# A nanobody against a colicin E3-like ribonuclease domain

How does a protein grip a surface that offers so little to hold? This site is a stretch of helix rich in alanine and asparagine, flanked by loops containing glycine and lysine. Small side chains give limited area to bury, and any polar group that is covered must trade its water for a new partner.

The target is a colicin E3-like ribonuclease domain-containing protein from Pseudomonas, possibly just one domain of it, and the binder is a nanobody. All structures and changes in binding here are computed predictions, unconfirmed by measurement.

The target sequence: MALLGRTPGGVLAGAKGVLPGNQTVAEFEKSLSRMPPGERVAQIKEAANNFSAAYGFTKDGKLSKLNGRDVYKGQDGNLYALDTQHGRFEVVSSKNGKHIGEVDFNLQKTKPSDKSGGHDLRLK

The starting nanobody: QVQLVESGGGLVQAGGSLRLSCAASGFTVSNYPMAWYRQAPGKEREWVAAIAAYSGITKYADSVKGRFTISRDNAKNTVYLQMNSLKPEDTAVYYCYVFVDSNYWGQGTQVTVSA

Computed backbone of the complex, before any changes:
Amino acid sequence: MALLGRTPGGVLAGAKGVLPGNQTVAEFEKSLSRMPPGERVAQIKEAANNFSAAYGFTKDGKLSKLNGRDVYKGQDGNLYALDTQHGRFEVVSSKNGKHIGEVDFNLQKTKPSDKSGGHDLRLK
Amino acid sequence: QVQLVESGGGLVQAGGSLRLSCAASGFTVSNYPMAWYRQAPGKEREWVAAIAAYSGITKYADSVKGRFTISRDNAKNTVYLQMNSLKPEDTAVYYCYVFVDSNYWGQGTQVTVSA
């Protein structure tokens, strides 16, 4: 089992984050495609834990249970729902649960809002 | 079983320094990302600094960059926050944080910076 950050180095590279082996986001996402689904989910969850600490996210246990996926509250007041297939966050308004967009593990926007409601979160 | 105990807070004049400690038990600090948060009266708890699992890469809130340094001593299972050039705005209760199987917070240590 691969662990987040096992490769020593200490140099911030590419992602500005804390991805395994100081990978860029692109390299991390590519590595996920070679993993079985269970390992992919585990690796994404470990990376999300490291990113949550680095970007001041805290996991919201109630919203996570309500929506059946890991949901974090960010410092900007938005909600960040973890995508355990692609290693991304769906950004959602905490005011109304509506999807705002998608970001990668360097918090760079990757997709605009999905107005279909498919990425909205239930707040209650 | 996971426990975080902060220490090192106190009263200090503006421009002074303090070093906070977070002694951890029930997990190995180098295996989990760890962070410092702070909370001033009447305000929400705000993120201050973090240190990554394994690599030890550090990140800081803009308000403390260049003044605060997060570090860890794996032999002592302890995380530190070196706070230099303290300002009255840094007055807060400082909390150590980790997510292992749930969110864990220490009880906090008060830092008061007088003008």

Numbering runs sequentially along each chain, without an antibody scheme, and residues belong to the nanobody unless marked as the target's. Each variant is compared with the template, the best design so far. We begin with a nanobody that cannot be placed confidently on the target.

## CDR2 and CDR3 at the target surface

We start in CDR2 with Ile57→Thr, and predicted affinity increases. A defined complex now appears, in which Thr57 rests against target Gly17 and hydrogen-bonds to its backbone. Threonine keeps isoleucine's branched shape but adds a hydroxyl, which plausibly suits the exposed backbone of a glycine. This becomes the template.

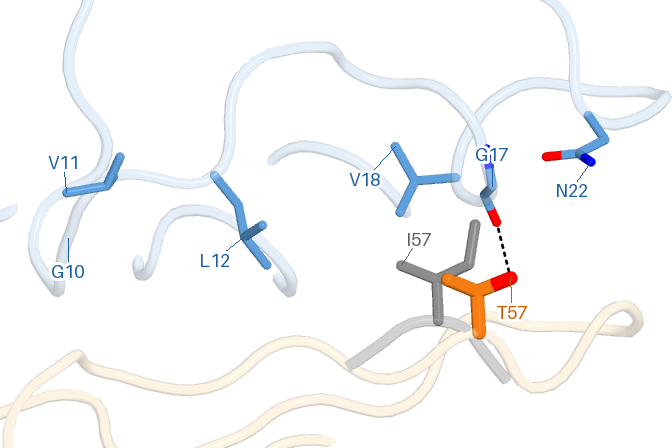
Ile57→Thr near target Gly17, Val18 and Asn22, with the old side chain gray, the new one orange and target residues blue. These views use one predicted model apiece and draw its polar contacts as dashes; a bond that most other predictions lack is treated as absent in the text.

In CDR3, Phe99→Leu together with Asp101→Asn is computed to be strongly unfavorable. Phe99 lies against target Asn49 and Lys59, with its backbone hydrogen-bonded to that asparagine, while Asp101 has no lasting contact. The variant has no reliable binding mode. Losing the ring is the natural suspect, but this pair cannot separate the mutations.

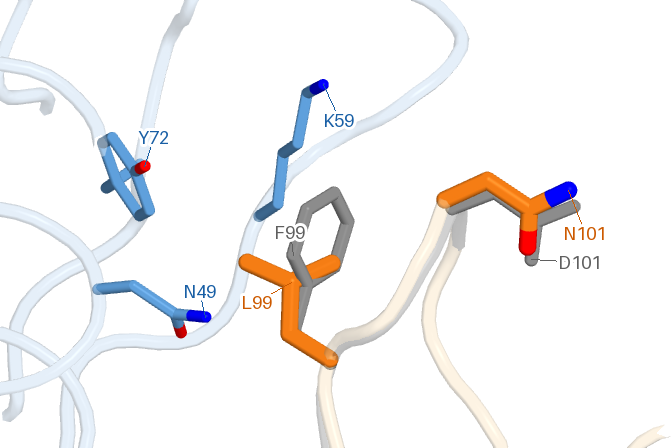
Phe99→Leu and Asp101→Asn, shown with target Asn49, Lys59 and Tyr72.

Back in CDR2, Ala52→Leu leaves predicted affinity essentially unchanged. Alanine touches only target Val18, whereas leucine also reaches Asn50, Ala53 and Ala54 on the target helix. Meanwhile Ser55 loses its hydrogen bond to the backbone of target Gly17, which may cancel the extra packing. We keep alanine.

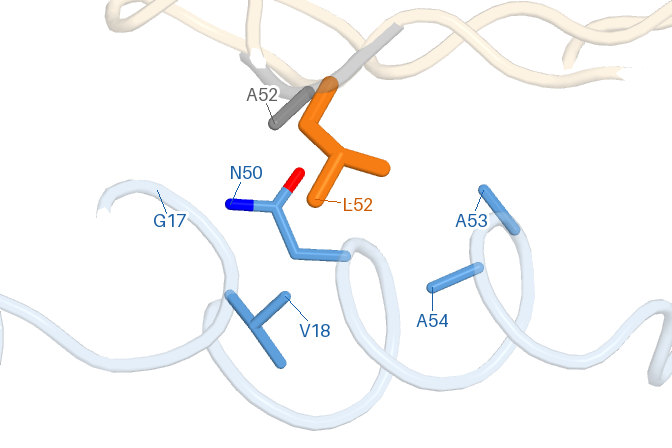
Ala52→Leu among target Val18, Asn50, Ala53 and Ala54.

Combining Lys59→Arg in CDR2 with Tyr97→Glu in CDR3 is predicted to weaken binding greatly. The nanobody's Lys59 only grazes target Gly14, Lys16, Val18 and Ala54, while Tyr97 leans on target Thr58. After the exchange, the docking is uncertain. Putting a carboxylate where a ring was packed could be costly, though the bulkier arginine may share the blame.

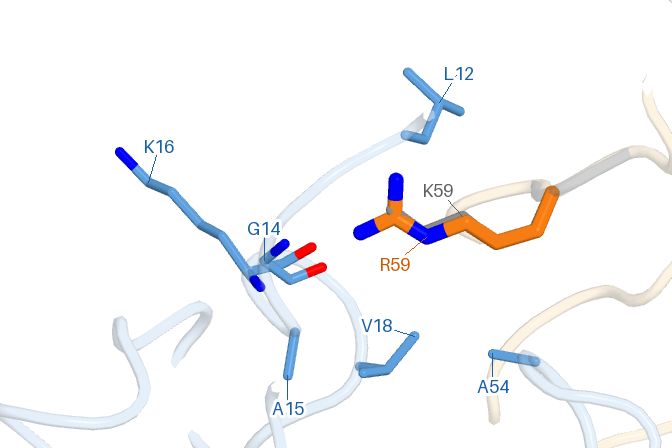
Lys59→Arg, laid onto the template's pose near target Gly14, Lys16, Val18 and Ala54.

For Ala52→Leu with Phe99→Leu, the predicted effect is strongly negative. No dependable complex remains to show the contacts of position 52 with target Val18, or of position 99 with target Asn49 and Lys59. Since Leu52 alone is neutral, suspicion falls on Leu99 or on the combination.

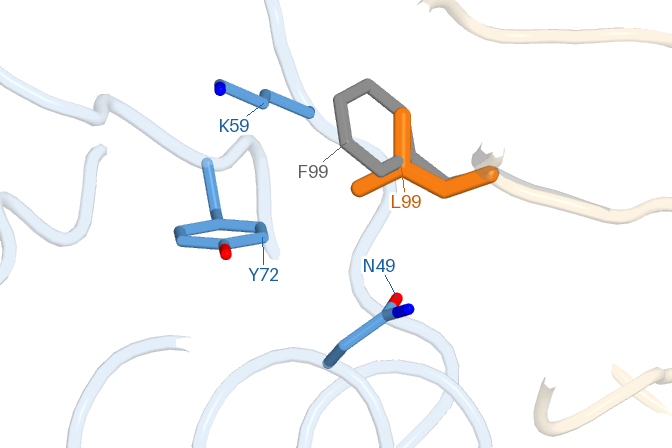
Phe99→Leu, overlaid on the template's pose beside target Asn49, Lys59 and Tyr72.

Further along CDR3, Asn103→Tyr is expected to give a much weaker binder. Asparagine hydrogen-bonds to the backbone of target Lys59, and with tyrosine the nanobody finds no clear placement. Tyrosine can form hydrogen bonds too, but its hydroxyl sits at the far end of a rigid ring, probably too far out for the same job.

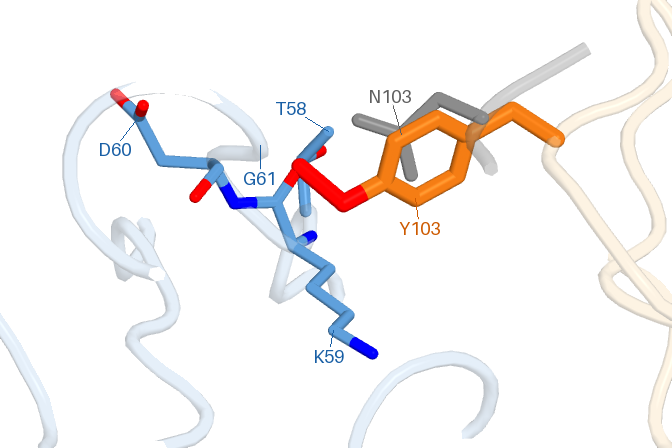
Asn103→Tyr beside target Thr58, Lys59, Asp60 and Gly61.

With Ser55→Phe in CDR2, predicted affinity decreases. Serine's hydrogen bond to the backbone of target Gly17 gives way to ring packing on target Gly21 and Asn22. Framework Trp47 gains a backbone hydrogen bond to target Gln75, but Phe99 loses its own to target Asn49. Such distant changes suggest that the whole nanobody shifts to accommodate the ring.

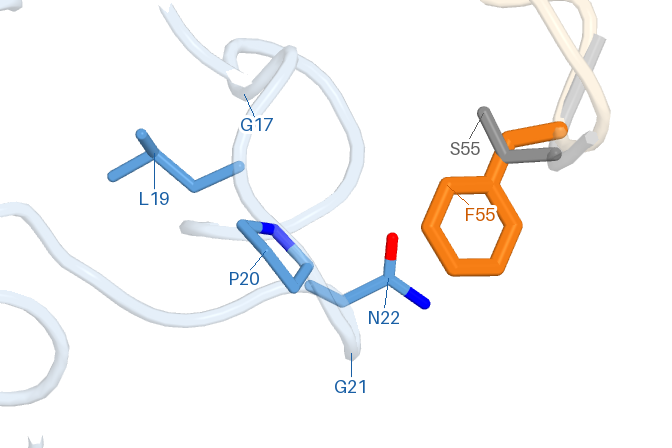
Ser55→Phe along target Gly17, Leu19, Pro20, Gly21 and Asn22.

Now Phe99→Leu comes alone, and it is computed to be unfavorable. Phenylalanine's contacts with target Asn49 and Lys59 give way to an uncertain pose. Leucine is also hydrophobic, so that property seems insufficient. A flat ring probably fits against an amide and a lysine chain better than a branched side chain does.

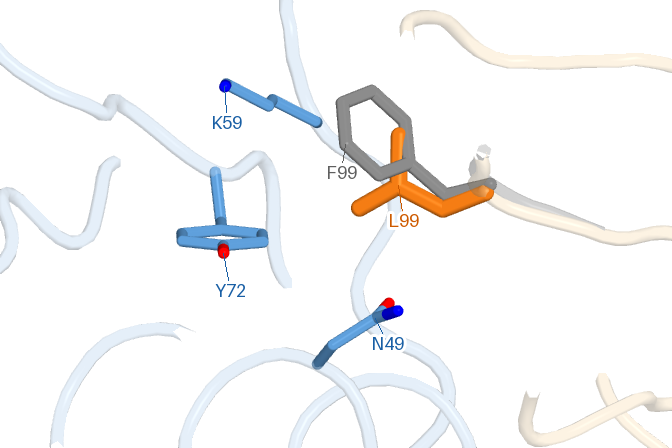
Phe99→Leu, superimposed on the template's pose with target Asn49, Lys59 and Tyr72.

Tyr97→Gly, also on its own, has a large negative predicted effect. The side chain that covers target Thr58 is gone, and the complex is no longer well defined. Glycine both removes packing surface and loosens the backbone, and either could unsettle the base of CDR3.

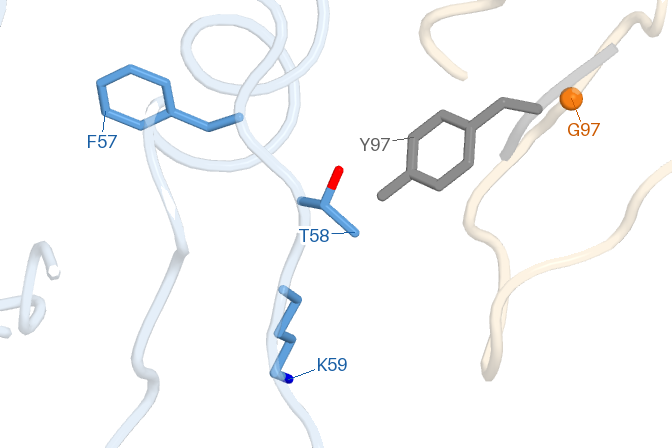
Tyr97→Gly opposite target Phe57, Thr58 and Lys59.

Changing CDR2 with Ala53→His, Ser55→Leu and Lys59→Gly is predicted to weaken binding. In the template, the backbone of Ala53 hydrogen-bonds to target Asn50, Ser55 bonds to the backbone of target Gly17, and Lys59 brushes the surface around target Val18. The variant cannot be positioned reliably. Added bulk, a lost hydroxyl and a more flexible backbone are all possible causes.

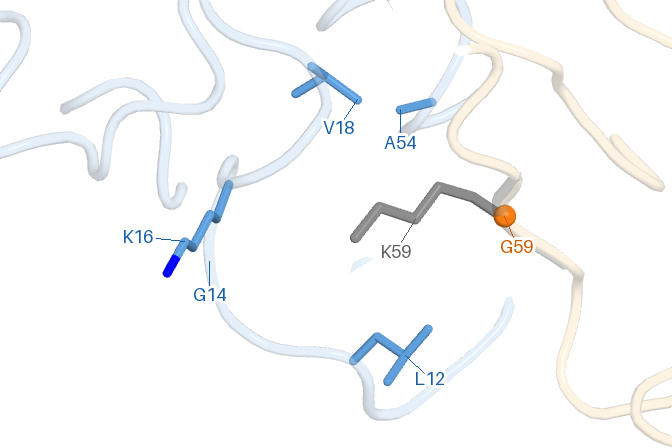
Lys59→Gly, laid onto the template's pose near target Gly14, Lys16, Val18 and Ala54.

Ala52→Leu, Phe99→Tyr and Asp101→Asn together are predicted to strengthen binding. Leu52 extends from target Val18 to target Asn50 and Ala54. Tyr99 keeps a ring against target Lys59 and adds a hydrogen bond to it, while position 101 still has no steady partner. The nanobody's own Lys59 also gains a hydrogen bond to the backbone of target Lys16. Tyrosine's added polarity is an appealing explanation, but the credit belongs to the set, and all three enter the template.

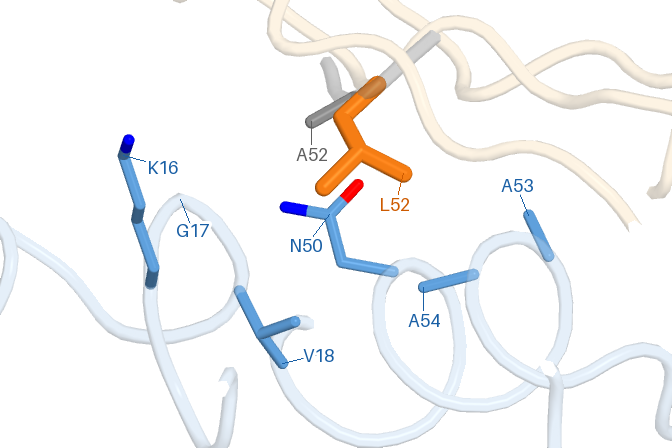
Ala52→Leu, shown with target Lys16, Gly17, Val18, Asn50, Ala53 and Ala54.

## CDR1 and CDR3 along the helix and adjoining loop

Asn103→Ser is expected to make a weaker binder. Both residues hydrogen-bond to the backbone of target Lys59, so the contacts do not explain the difference. Perhaps the longer amide makes that bond with better geometry.

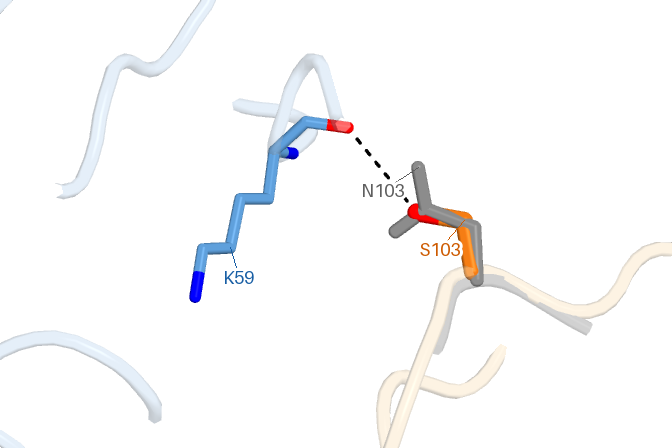
Asn103→Ser next to target Lys59.

When Pro33→Asp in CDR1 joins Tyr99→Phe and Asn103→Asp, predicted affinity decreases sharply. Pro33 sits on target Asn49, Asn50 and Ala53, and both Tyr99 and Asn103 hydrogen-bond to target Lys59. No convincing complex survives. The variant puts a charge at a packing position and removes hydrogen-bond donors from CDR3, and we cannot tell which matters most.

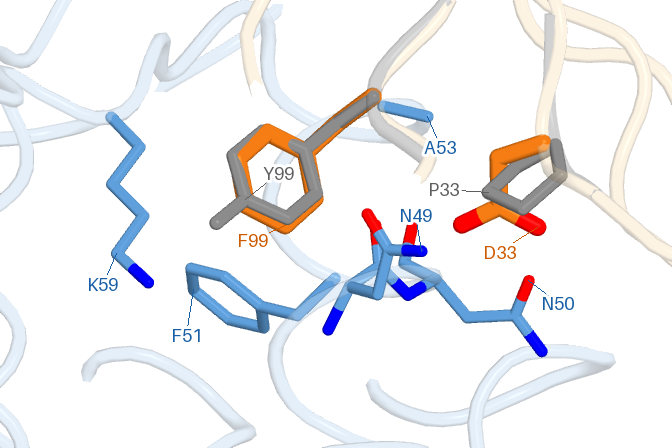
Pro33→Asp and Tyr99→Phe, overlaid on the template's pose with target Asn49, Asn50, Ala53 and Lys59.

Also in CDR1, Asn31→Arg has a positive predicted effect. Neither residue makes a persistent contact with the target, so the interface offers no direct explanation. A change in loop conformation or overall charge is conceivable. Arg31 is carried forward.

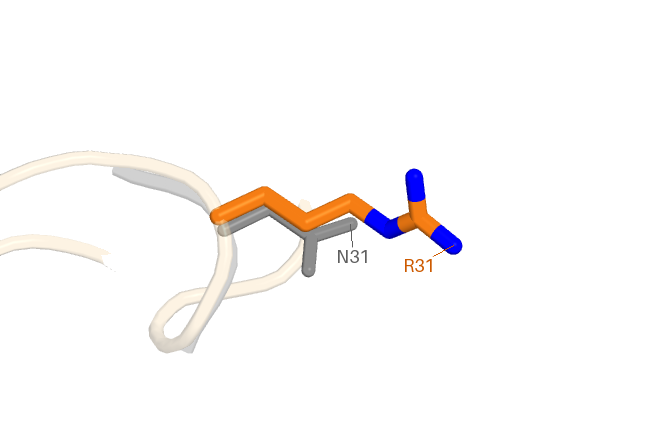
Asn31→Arg, with no target residue close enough to be drawn.

The reversions Leu52→Ala and Tyr99→Phe are together computed to be highly unfavorable. Leu52 bridges target Val18 and the helix, while Tyr99 packs and hydrogen-bonds at both target Asn49 and Lys59. Without them the pose becomes uncertain, even though an earlier template docks with alanine and phenylalanine. The pair evidently matters in this background, but their separate shares are unknown.

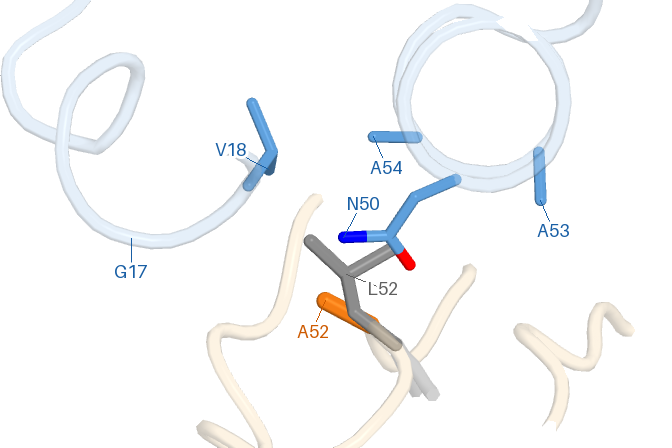
Leu52→Ala beside target Val18, Asn50, Ala53 and Ala54.

With Asn103→Gly, predicted affinity decreases. The hydrogen bond to the backbone of target Lys59 disappears, and glycine offers no steady contact in its place. Taken with tyrosine and serine, this suggests that the position needs a polar group of suitable reach.

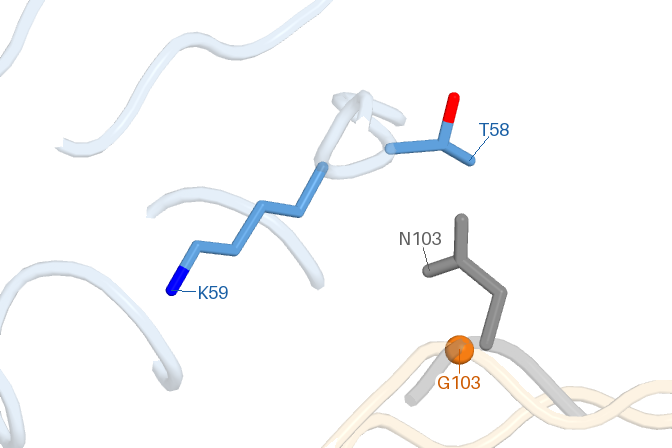
Asn103→Gly near target Thr58 and Lys59.

## The loops around target Asn50

Ala53→Thr in CDR2, paired with Tyr97→Phe in CDR3, is computed to be favorable. Thr53 keeps the backbone hydrogen bond to target Asn50 and adds one from its side chain. Phe97 still packs on target Thr58, so that contact does not need a hydroxyl. Tyr54 now settles onto target Val18, Leu19 and Pro20, while Trp47 leaves target Gln75. The new bond and packing may explain the gain, though neither mutation is tested alone. Both join the template.

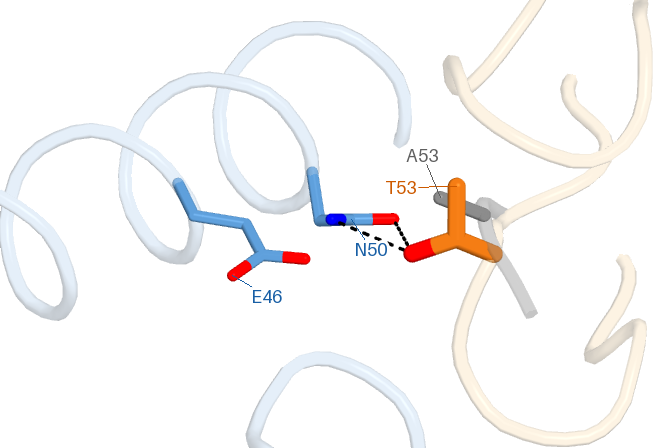
Ala53→Thr beside target Glu46 and Asn50.

Pro33→Thr is predicted to weaken binding severely. Proline's ring nestles against target Asn49, Asn50 and Ala53, whereas the threonine variant has no trustworthy pose. Proline likely supplies both a compact nonpolar surface and a restrained CDR1 backbone, which threonine cannot reproduce.

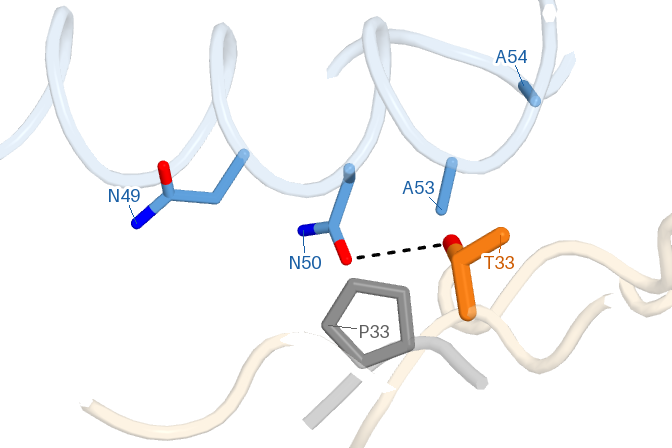
Pro33→Thr facing target Asn49, Asn50, Ala53 and Ala54.

For Leu52→Asn, the predicted effect is negative. Asparagine gains a hydrogen bond to the backbone of target Gly17 but gives up leucine's packing on target Val18, Asn50 and Ala54. The nanobody's Lys59 also loses its bond to the backbone of target Lys16. The side chains are similar in size, so this largely nonpolar spot appears to prefer hydrocarbon to an amide.

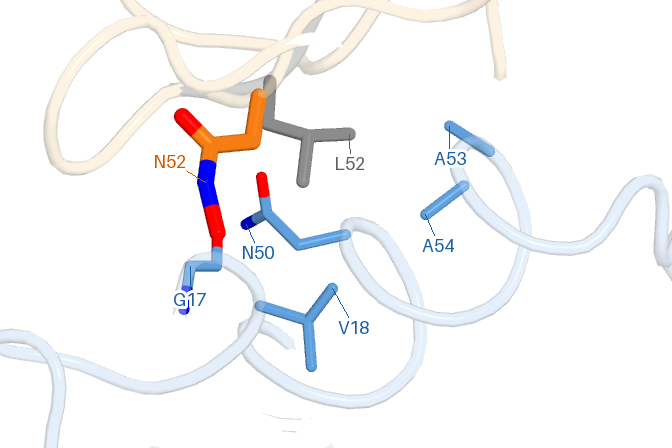
Leu52→Asn among target Gly17, Val18, Asn50, Ala53 and Ala54.

## The assembled interface

The best design overall carries Asn31→Arg, Ala52→Leu, Ala53→Thr, Ile57→Thr, Tyr97→Phe, Phe99→Tyr and Asp101→Asn. It has a confidently modelled interface and is expected to be a far stronger binder than the starting nanobody.

Its sequence: QVQLVESGGGLVQAGGSLRLSCAASGFTVSRYPMAWYRQAPGKEREWVAAILTYSGTTKYADSVKGRFTISRDNAKNTVYLQMNSLKPEDTAVYYCFVYVNSNYWGQGTQVTVSA

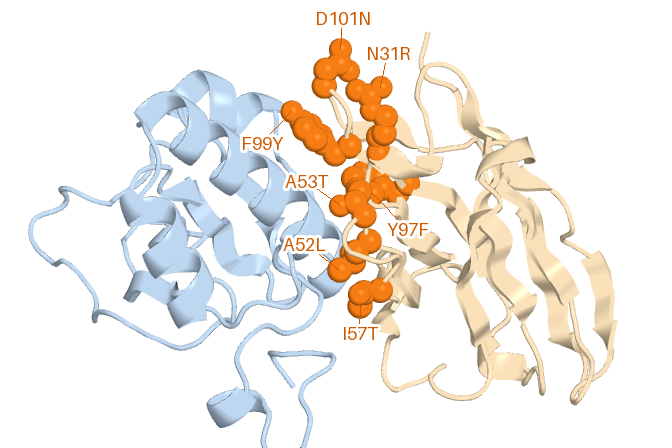
The whole final complex, with the target pale blue, the nanobody pale orange and side chains that differ from the start as orange spheres.

So what does this target want? On its helix, the predictions favor close packing with well-placed polar groups. Pro33 covers target Asn49, Asn50 and Ala53, nonpolar Leu52 spans the helix and target Val18, and small, polar Thr53 hydrogen-bonds to target Asn50. Ala50 and framework Trp47, neither of them varied, complete the contact around target Ala53 and Ala54.

Along the target loop from Lys16 to Pro20, the favored arrangement has a small threonine at 57 against target Gly17, the ring of Tyr54 over the nonpolar residues, and the nanobody's Lys59 reaching the backbone. At target Thr58 and Lys59, the predictions favor aromatic rings at 97 and 99, with a hydroxyl apparently useful at 99 and dispensable at 97, and an asparagine at 103. Arg31 is favored without any direct contact.

The predictions argue against replacing Pro33 or Asn103, removing either of those CDR3 rings, making position 52 polar, or putting a bulky residue at 55. A new contact appears to help only when it spares the packing and hydrogen bonds already in place.